# Mutating a minibinder against a Clostridiaceae glycosyltransferase

The target is a glycosyltransferase family 1 protein from a Clostridiaceae bacterium.

Target sequence: MKVAIFTDTYAPEINGVALTTERLVKYFKDNDIEYMVLAPNVGEKCEDSNIIRCKSMKFILYPECRLSVPIYPYIVKAMGDFKPDIIHVMTPINIGLCGIKYAKEYNIPLVSHYHTNFGQYLNYYNFKLIEDLSWKYFRWFHGKCDRNYCPSQSSYELLENHGIGNFEVVNNGIDIDVFSPKYRDINFR

Starting binder: DERRERRDRLGEELMMALPMFFGQVSELSDDPEDRKFLMELIKEAYKELIKHAKFNGKEGRAVRRRIEALEAKLEEIEEEERERR

In silico complex, binder last:
Amino acid sequence: MKVAIFTDTYAPEINGVALTTERLVKYFKDNDIEYMVLAPNVGEKCEDSNIIRCKSMKFILYPECRLSVPIYPYIVKAMGDFKPDIIHVMTPINIGLCGIKYAKEYNIPLVSHYHTNFGQYLNYYNFKLIEDLSWKYFRWFHGKCDRNYCPSQSSYELLENHGIGNFEVVNNGIDIDVFSPKYRDINFR
Amino acid sequence: DERRERRDRLGEELMMALPMFFGQVSELSDDPEDRKFLMELIKEAYKELIKHAKFNGKEGRAVRRRIEALEAKLEEIEEEERERR
Repeated sequence: MKVAIFTDTYAPEINGVALTTERLVKYFKDNDIEYMVLAPNVGEKCEDSNIIRCKSMKFILYPECRLSVPIYPYIVKAMGDFKPDIIHVMTPINIGLCGIKYAKEYNIPLVSHYHTNFGQYLNYYNFKLIEDLSWKYFRWFHGKCDRNYCPSQSSYELLENHGIGNFEVVNNGIDIDVFSPKYRDINFR
Repeated sequence: DERRERRDRLGEELMMALPMFFGQVSELSDDPEDRKFLMELIKEAYKELIKHAKFNGKEGRAVRRRIEALEAKLEEIEEEERERR
């Protein structure tokens, strides 16, 4: 089984999303699952052949993530013959959008992970209507995915209160059988 | 005050970040409906940003030019949709 992870934050950055993604990669390594990670370049050399780095800059609107400038044709070339069986999108920004495009082009099952909506910051600074637009964007983004996961019942309720009800709560683990291509057509809960 | 200064800097970063995000969305989405939806979201964000952030004349003109460019792109998409029908 081959997994590709698209994320707008990753090591050496330290935050909840980056650490969750590192734990996924450790799980894949421990279970002999082949993987690739598409992540932002944060200014350090990366010699890991399993990681494709994209130019990026600091993103004050969502400080846990980078504002990345992926070049999609180069991502396709760097993926080469890898041909993932499933794609995980950890963040809803530019690298995450590449994950949607890649999954659609190659007809690959697509899973998203919700962590936080940065638009909630904007309410504090009197940008309430921009926060409302961010919820419309999140609804669209996660609507493109085959499965959507969130970390808690409280996140689930927050998403549902904003009209986004296609989520499942996954507190701790990755069930590889749930993410396998043979399970993508099973509409179970 | 300090809160207003931080709000103004956040507004400036929004003004910079939205075009970079928009550029990626335009190139990454092949579906005209998705492209239209996302361009409308970005346009609405710019319109709201200009209401609440006190930009100088140069910055205000830049935001208005971005709104106008988005409107022109949205018209192109609608024209293409009509021609396909």

All structures and binding changes here are computed predictions, not measurements.

## Round 1: E to Y at position 13, F to M at 21, D to G at 30, L to K at 41

Per the model, these mutations probably lower affinity sharply. No reliable bound structure emerges, so new contacts cannot be read. Originally, binder F21 rests on target L97 and Y137, and binder L41 on target L133, K136 and Y137. Putting a charge into that largely hydrophobic patch may be costly. The starting binder remains the baseline.

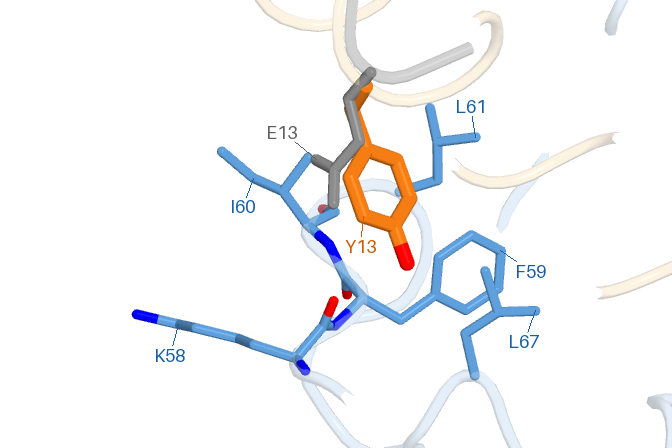
E to Y at position 13, laid onto the earlier pose near target F59, I60 and L61, with the old side chain gray, the new one orange and target residues blue. Dashes in these pictures mark polar contacts in a single prediction; the text goes by what most predictions agree on, which may be fewer bonds.

## Round 2: V to A at position 25, L to K at 28, F to M at 37, E to K at 44

Carrying these mutations, the binder is predicted to attach less firmly. Binder A25 gains target L97 and binder K28 adds target C98, but position 37 loses target K136, keeping only W140. Losing the aromatic ring may matter, as may bringing a lysine beside target K101. The baseline stays.

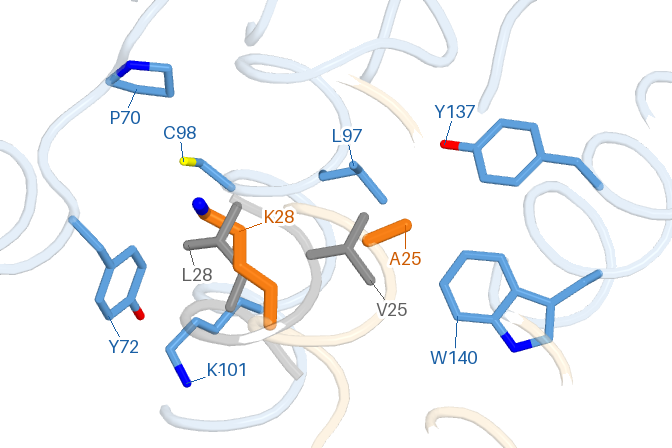
L to K at position 28 and V to A at 25, with target L97, C98 and K101.

## Round 3: F to L at position 21, L to F at 38, A to G at 45, E to Q at 48

The computed outcome is a strongly destabilized complex, and the set is dropped. Binder L21 only grazes target L97 and no longer reaches Y137, while binder Q48 loses target L129. Binder F38 keeps the leucine's partners. Thinner packing and a helix-loosening glycine are both plausible causes.

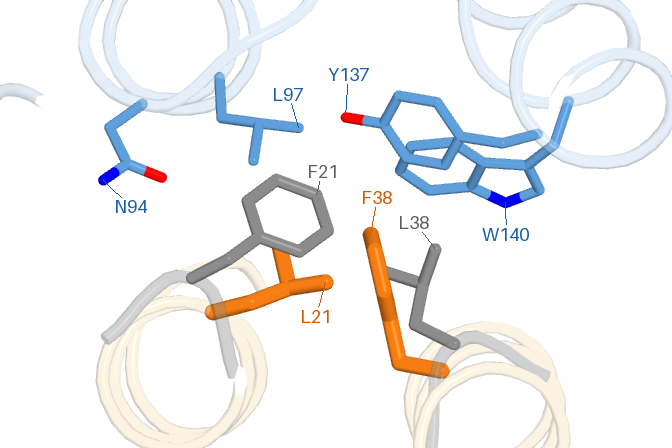
L to F at position 38 and F to L at 21, with target L97, Y137 and W140.

## Round 4: E to P at position 13, M to L at 20, E to R at 44, E to K at 48

The model suggests essentially unaltered affinity, so the baseline stands. The binder shifts, and its P13 meets target F59, Y62 and F127 but lacks the glutamate's hydrogen bond to the target I60 backbone. Binder L20 keeps the methionine's contacts. Binder K48 forms a salt bridge with target D132, whereas binder R44 approaches the like charge of target K136. Gains and losses may cancel.

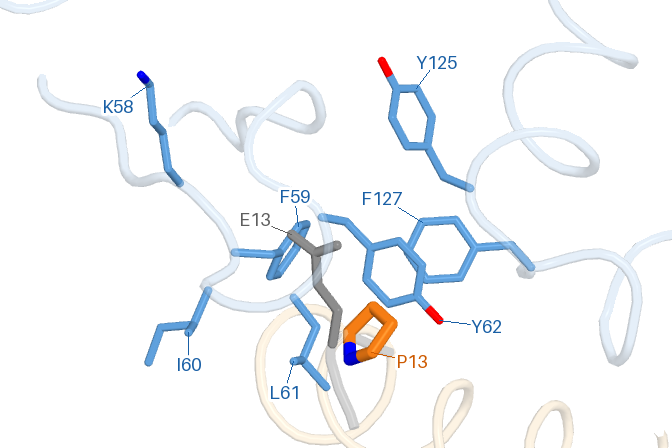
E to P at position 13, with target F59, I60, Y62 and F127.

## Round 5: L to I at position 10, E to Q at 13, V to L at 25, L to S at 28

With these mutations, the binder should attach about as firmly as before. Binder Q13 adds a hydrogen bond to the target K58 backbone, and binder L25 reaches target L97, Y137 and W140. Binder S28 trades packing for a hydrogen bond to the target L97 backbone. Contacts vanish at binder positions 14, 20 and 38, perhaps offsetting the gains. Nothing is kept.

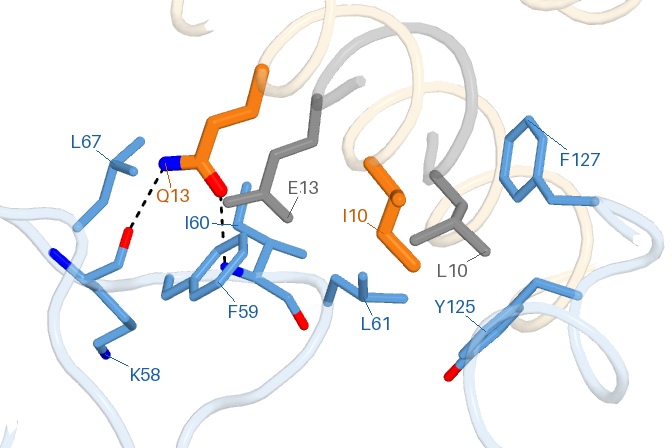
E to Q at position 13 and L to I at 10, with target K58, I60, L61 and F127.

## Round 6: A to L at position 17, F to Q at 37, L to Y at 38, E to Q at 44

The predicted result is a severely destabilized complex, with no dependable binding geometry. In the baseline, which is retained, binder F37 and L38 both lie against target W140. More polar replacements could spoil that packing, though no single cause can be identified.

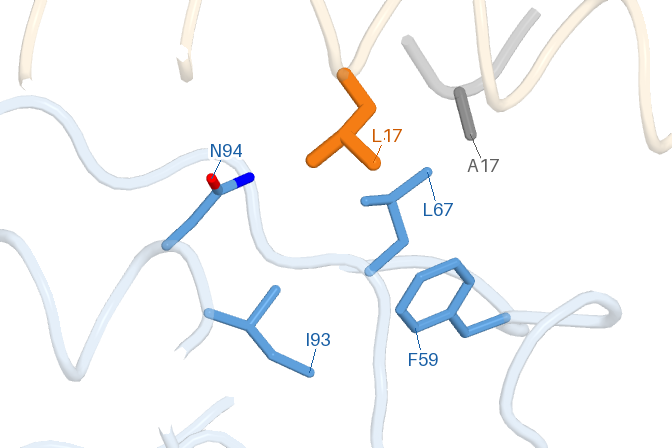
A to L at position 17, with target F59 and L67.

## Round 7: L to N at position 28

Per the model, this mutation probably boosts affinity, and it enters the baseline. The leucine touched target L97 and K101, while the asparagine touches Y72 and K101. A small amide may suit these partly polar neighbors, but the contacts alone do not explain the gain.

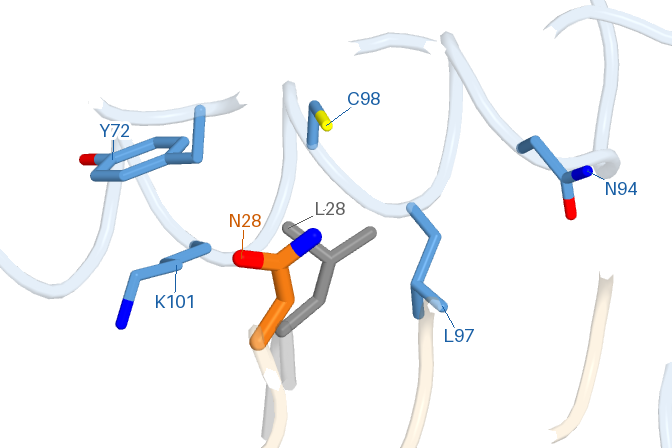
L to N at position 28, with target Y72, L97 and K101.

## Round 8: F to G at position 37

Carrying this glycine, the binder is expected to attach far less firmly, so F37 stays. The ring lay against target K136 and W140, and glycine holds neither. This lone mutation suggests that the packing matters, although glycine may also weaken the helix.

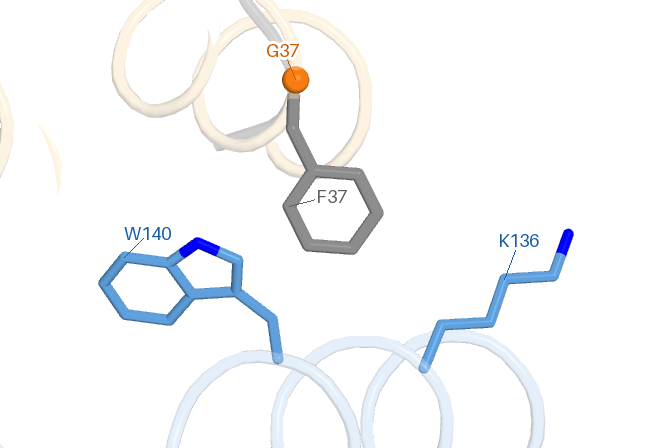
F to G at position 37, with target K136 and W140.

## Round 9: R to H at position 6, E to M at 13, F to Y at 21, L to N at 49

In the prediction, this set greatly destabilizes the complex and is discarded. The binder moves, and its positions 6 and 13 give up hydrogen bonds to target Y125 and I60 to rest on target Y62. Binder Y21 exchanges packing on target Y137 for a hydrogen bond to N94, and binder N49 loses target F127 and I130. The new contacts apparently cannot replace the old anchors.

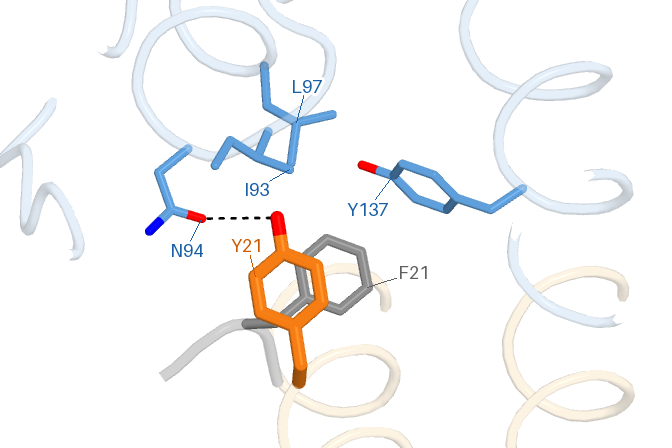
F to Y at position 21, with target N94, L97 and Y137.

## Round 10: R to M at position 6, E to Q at 13, L to I at 14, E to K at 76

The model points to lower affinity, leaving the baseline in place. Binder M6 cannot make the arginine's hydrogen bond to target Y125, and binder I14 loses target L61. These losses may outweigh the extra hydrogen bond from binder Q13 to the target K58 backbone. Binder position 76 stays off the interface.

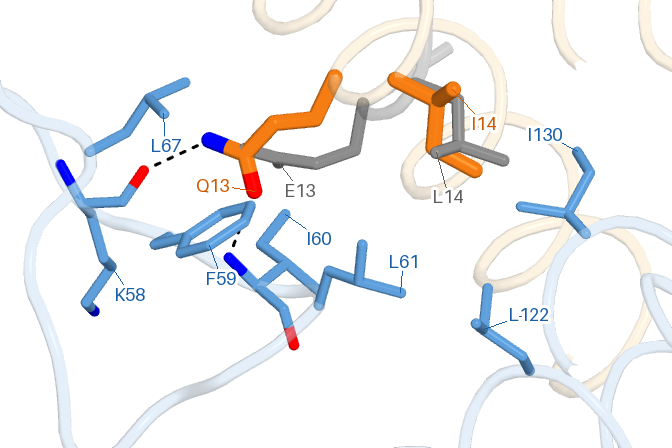
E to Q at position 13 and L to I at 14, with target K58, I60 and L61.

## Round 11: A to F at position 17

With this phenylalanine, the binder is predicted to hold about equally well, and the alanine is kept. The ring retains target F59 and L67 and adds L61. There seems to be room for a large hydrophobic side chain here, but little reward.

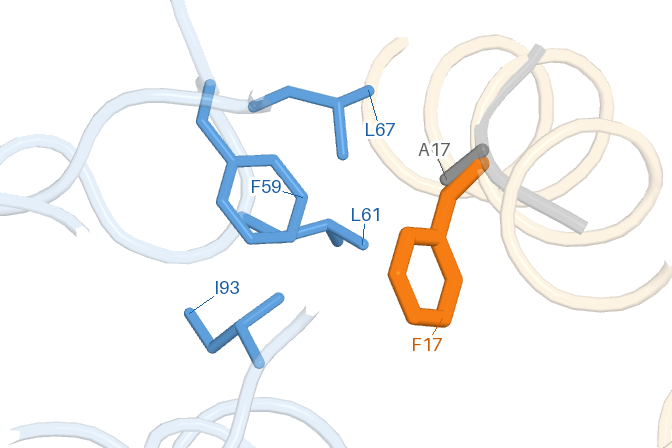
A to F at position 17, with target F59, L61 and L67.

## Round 12: L to I at position 10, E to N at 27, L to D at 38, H to N at 52

The modelled outcome is a much less stable complex, so the set is dropped. Binder I10 adds target F127, and the backbone of binder N27 hydrogen bonds to target K101. Binder D38, however, loses target Y137 and W140. A short, charged side chain is a poor match for those rings, making it the likeliest cause.

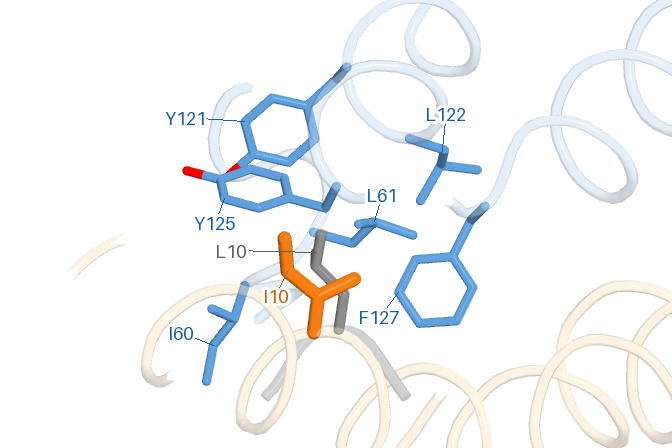
L to I at position 10, with target L61, Y125 and F127.

## Round 13: E to L at position 27, N to T at 28, F to S at 37, E to D at 44

Per the model, these mutations probably cut affinity steeply, and none is kept. Binder T28 leaves target Y72 and K101 for L97 and I100, and the salt bridge from binder D30 to target K101 disappears. Binder S37 loses target K136 and W140, as glycine did, again suggesting that this position needs bulk.

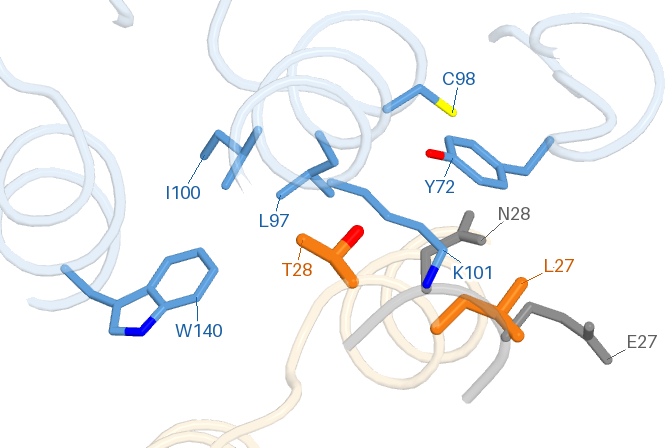
N to T at position 28 and E to L at 27, with target Y72, L97, I100 and K101.

## Round 14: L to Y at position 41

Carrying this tyrosine, the binder is expected to grip far more weakly, so L41 stays. The tyrosine keeps target L133 and Y137 but loses K136. Farther away, binder R7 and L14 lose target F127 and L61, respectively. The ring may be too large for the site, nudging the binder out of place.

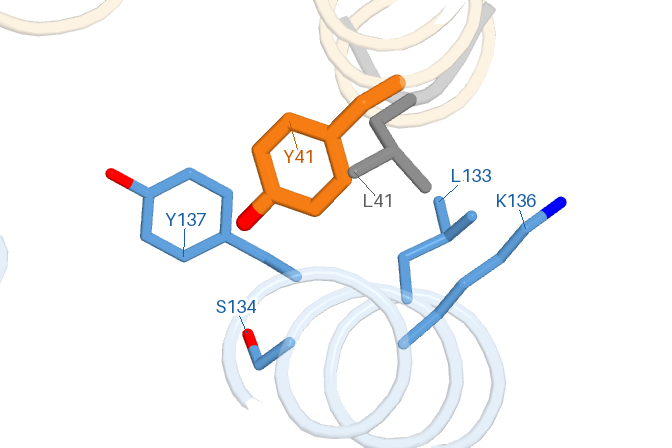
L to Y at position 41, with target L133, K136 and Y137.

## Round 15: M to I at position 20, E to Q at 27, E to M at 44, E to T at 48

The computed outcome is a more stable complex, and all four mutations join the baseline. Binder I20 keeps target M57, L67 and V69. Binder Q27 packs against target Y72 and hydrogen bonds to its backbone, whereas the glutamate only brushed target K101. Binder M44 and T48 retain target L133, L129 and I130, a hydrophobic surface that may prefer uncharged partners. The individual contributions cannot be separated.

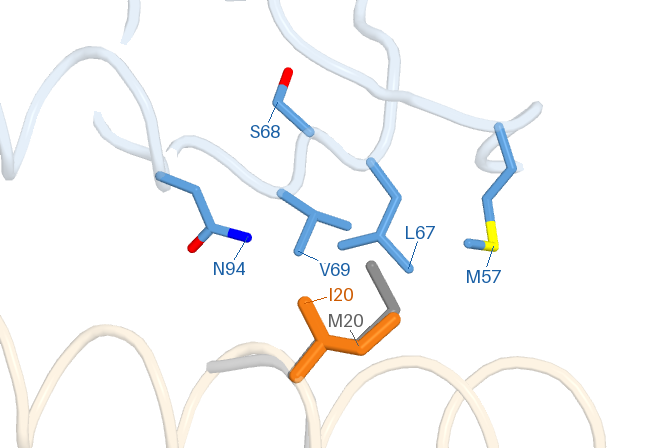
M to I at position 20, with target M57, L67 and V69.

## Round 16: E to K at position 81

The model indicates no real change in affinity, and the mutation is not kept. Neither side chain makes a lasting contact with the target from this spot on the binder's third helix.

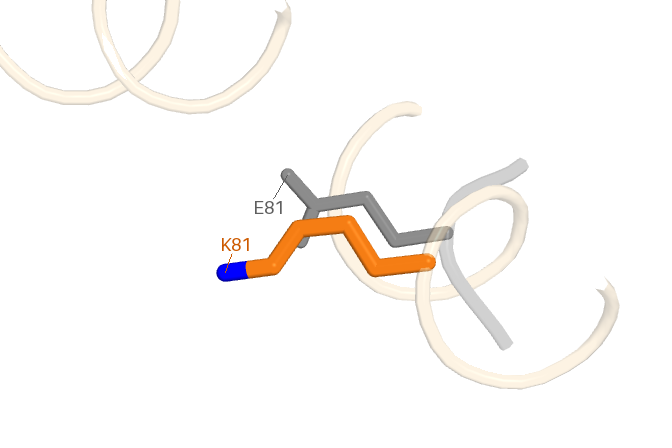
E to K at position 81, with no target residue near enough to draw.

## The final binder

The best design combines the mutations of rounds 7 and 15 and is predicted to bind far better than the start.

Final sequence: DERRERRDRLGEELMMALPIFFGQVSQNSDDPEDRKFLMELIKMAYKTLIKHAKFNGKEGRAVRRRIEALEAKLEEIEEEERERR

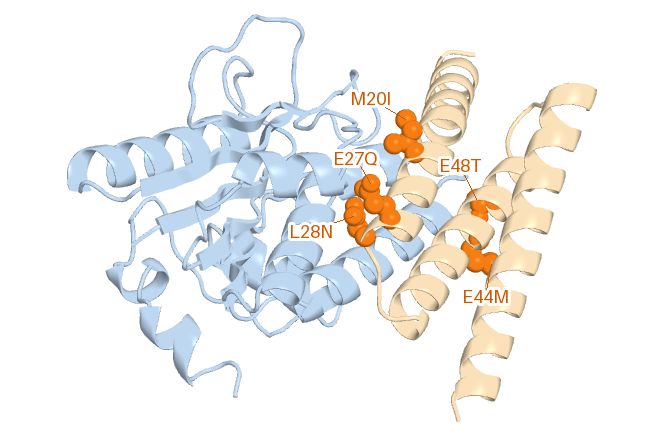
The final complex, with the target pale blue, the binder pale orange and the side chains that differ from the start as orange spheres.

## What the target favors

On the binder's second helix, the predictions favor phenylalanine at 37 against target K136 and W140, and leucine at 41 against target K136 and Y137. Single mutations support both choices. Binder F21 and L38 complete this hydrophobic patch, though their replacements fare poorly only in combinations.

Along the first helix, binder positions 10, 14, 17 and 20 supply nonpolar side chains to the target surface around M57, F59, L61 and L67. Position 17 accepts either alanine or phenylalanine. Binder E13, Q24 and Q27 hydrogen bond to the target backbone at I60, P70 and Y72.

Near target K101, the predictions prefer asparagine to leucine at binder position 28, while binder D30 and D34 form salt bridges with target K101 and K144. Uncharged M44 and T48 on the binder appear to suit target L129, I130 and L133, although positive charges there are tolerated in one combination.

The predictions argue against shrinking binder position 37, placing tyrosine at 41 and, less certainly, putting charges at 38 or 41.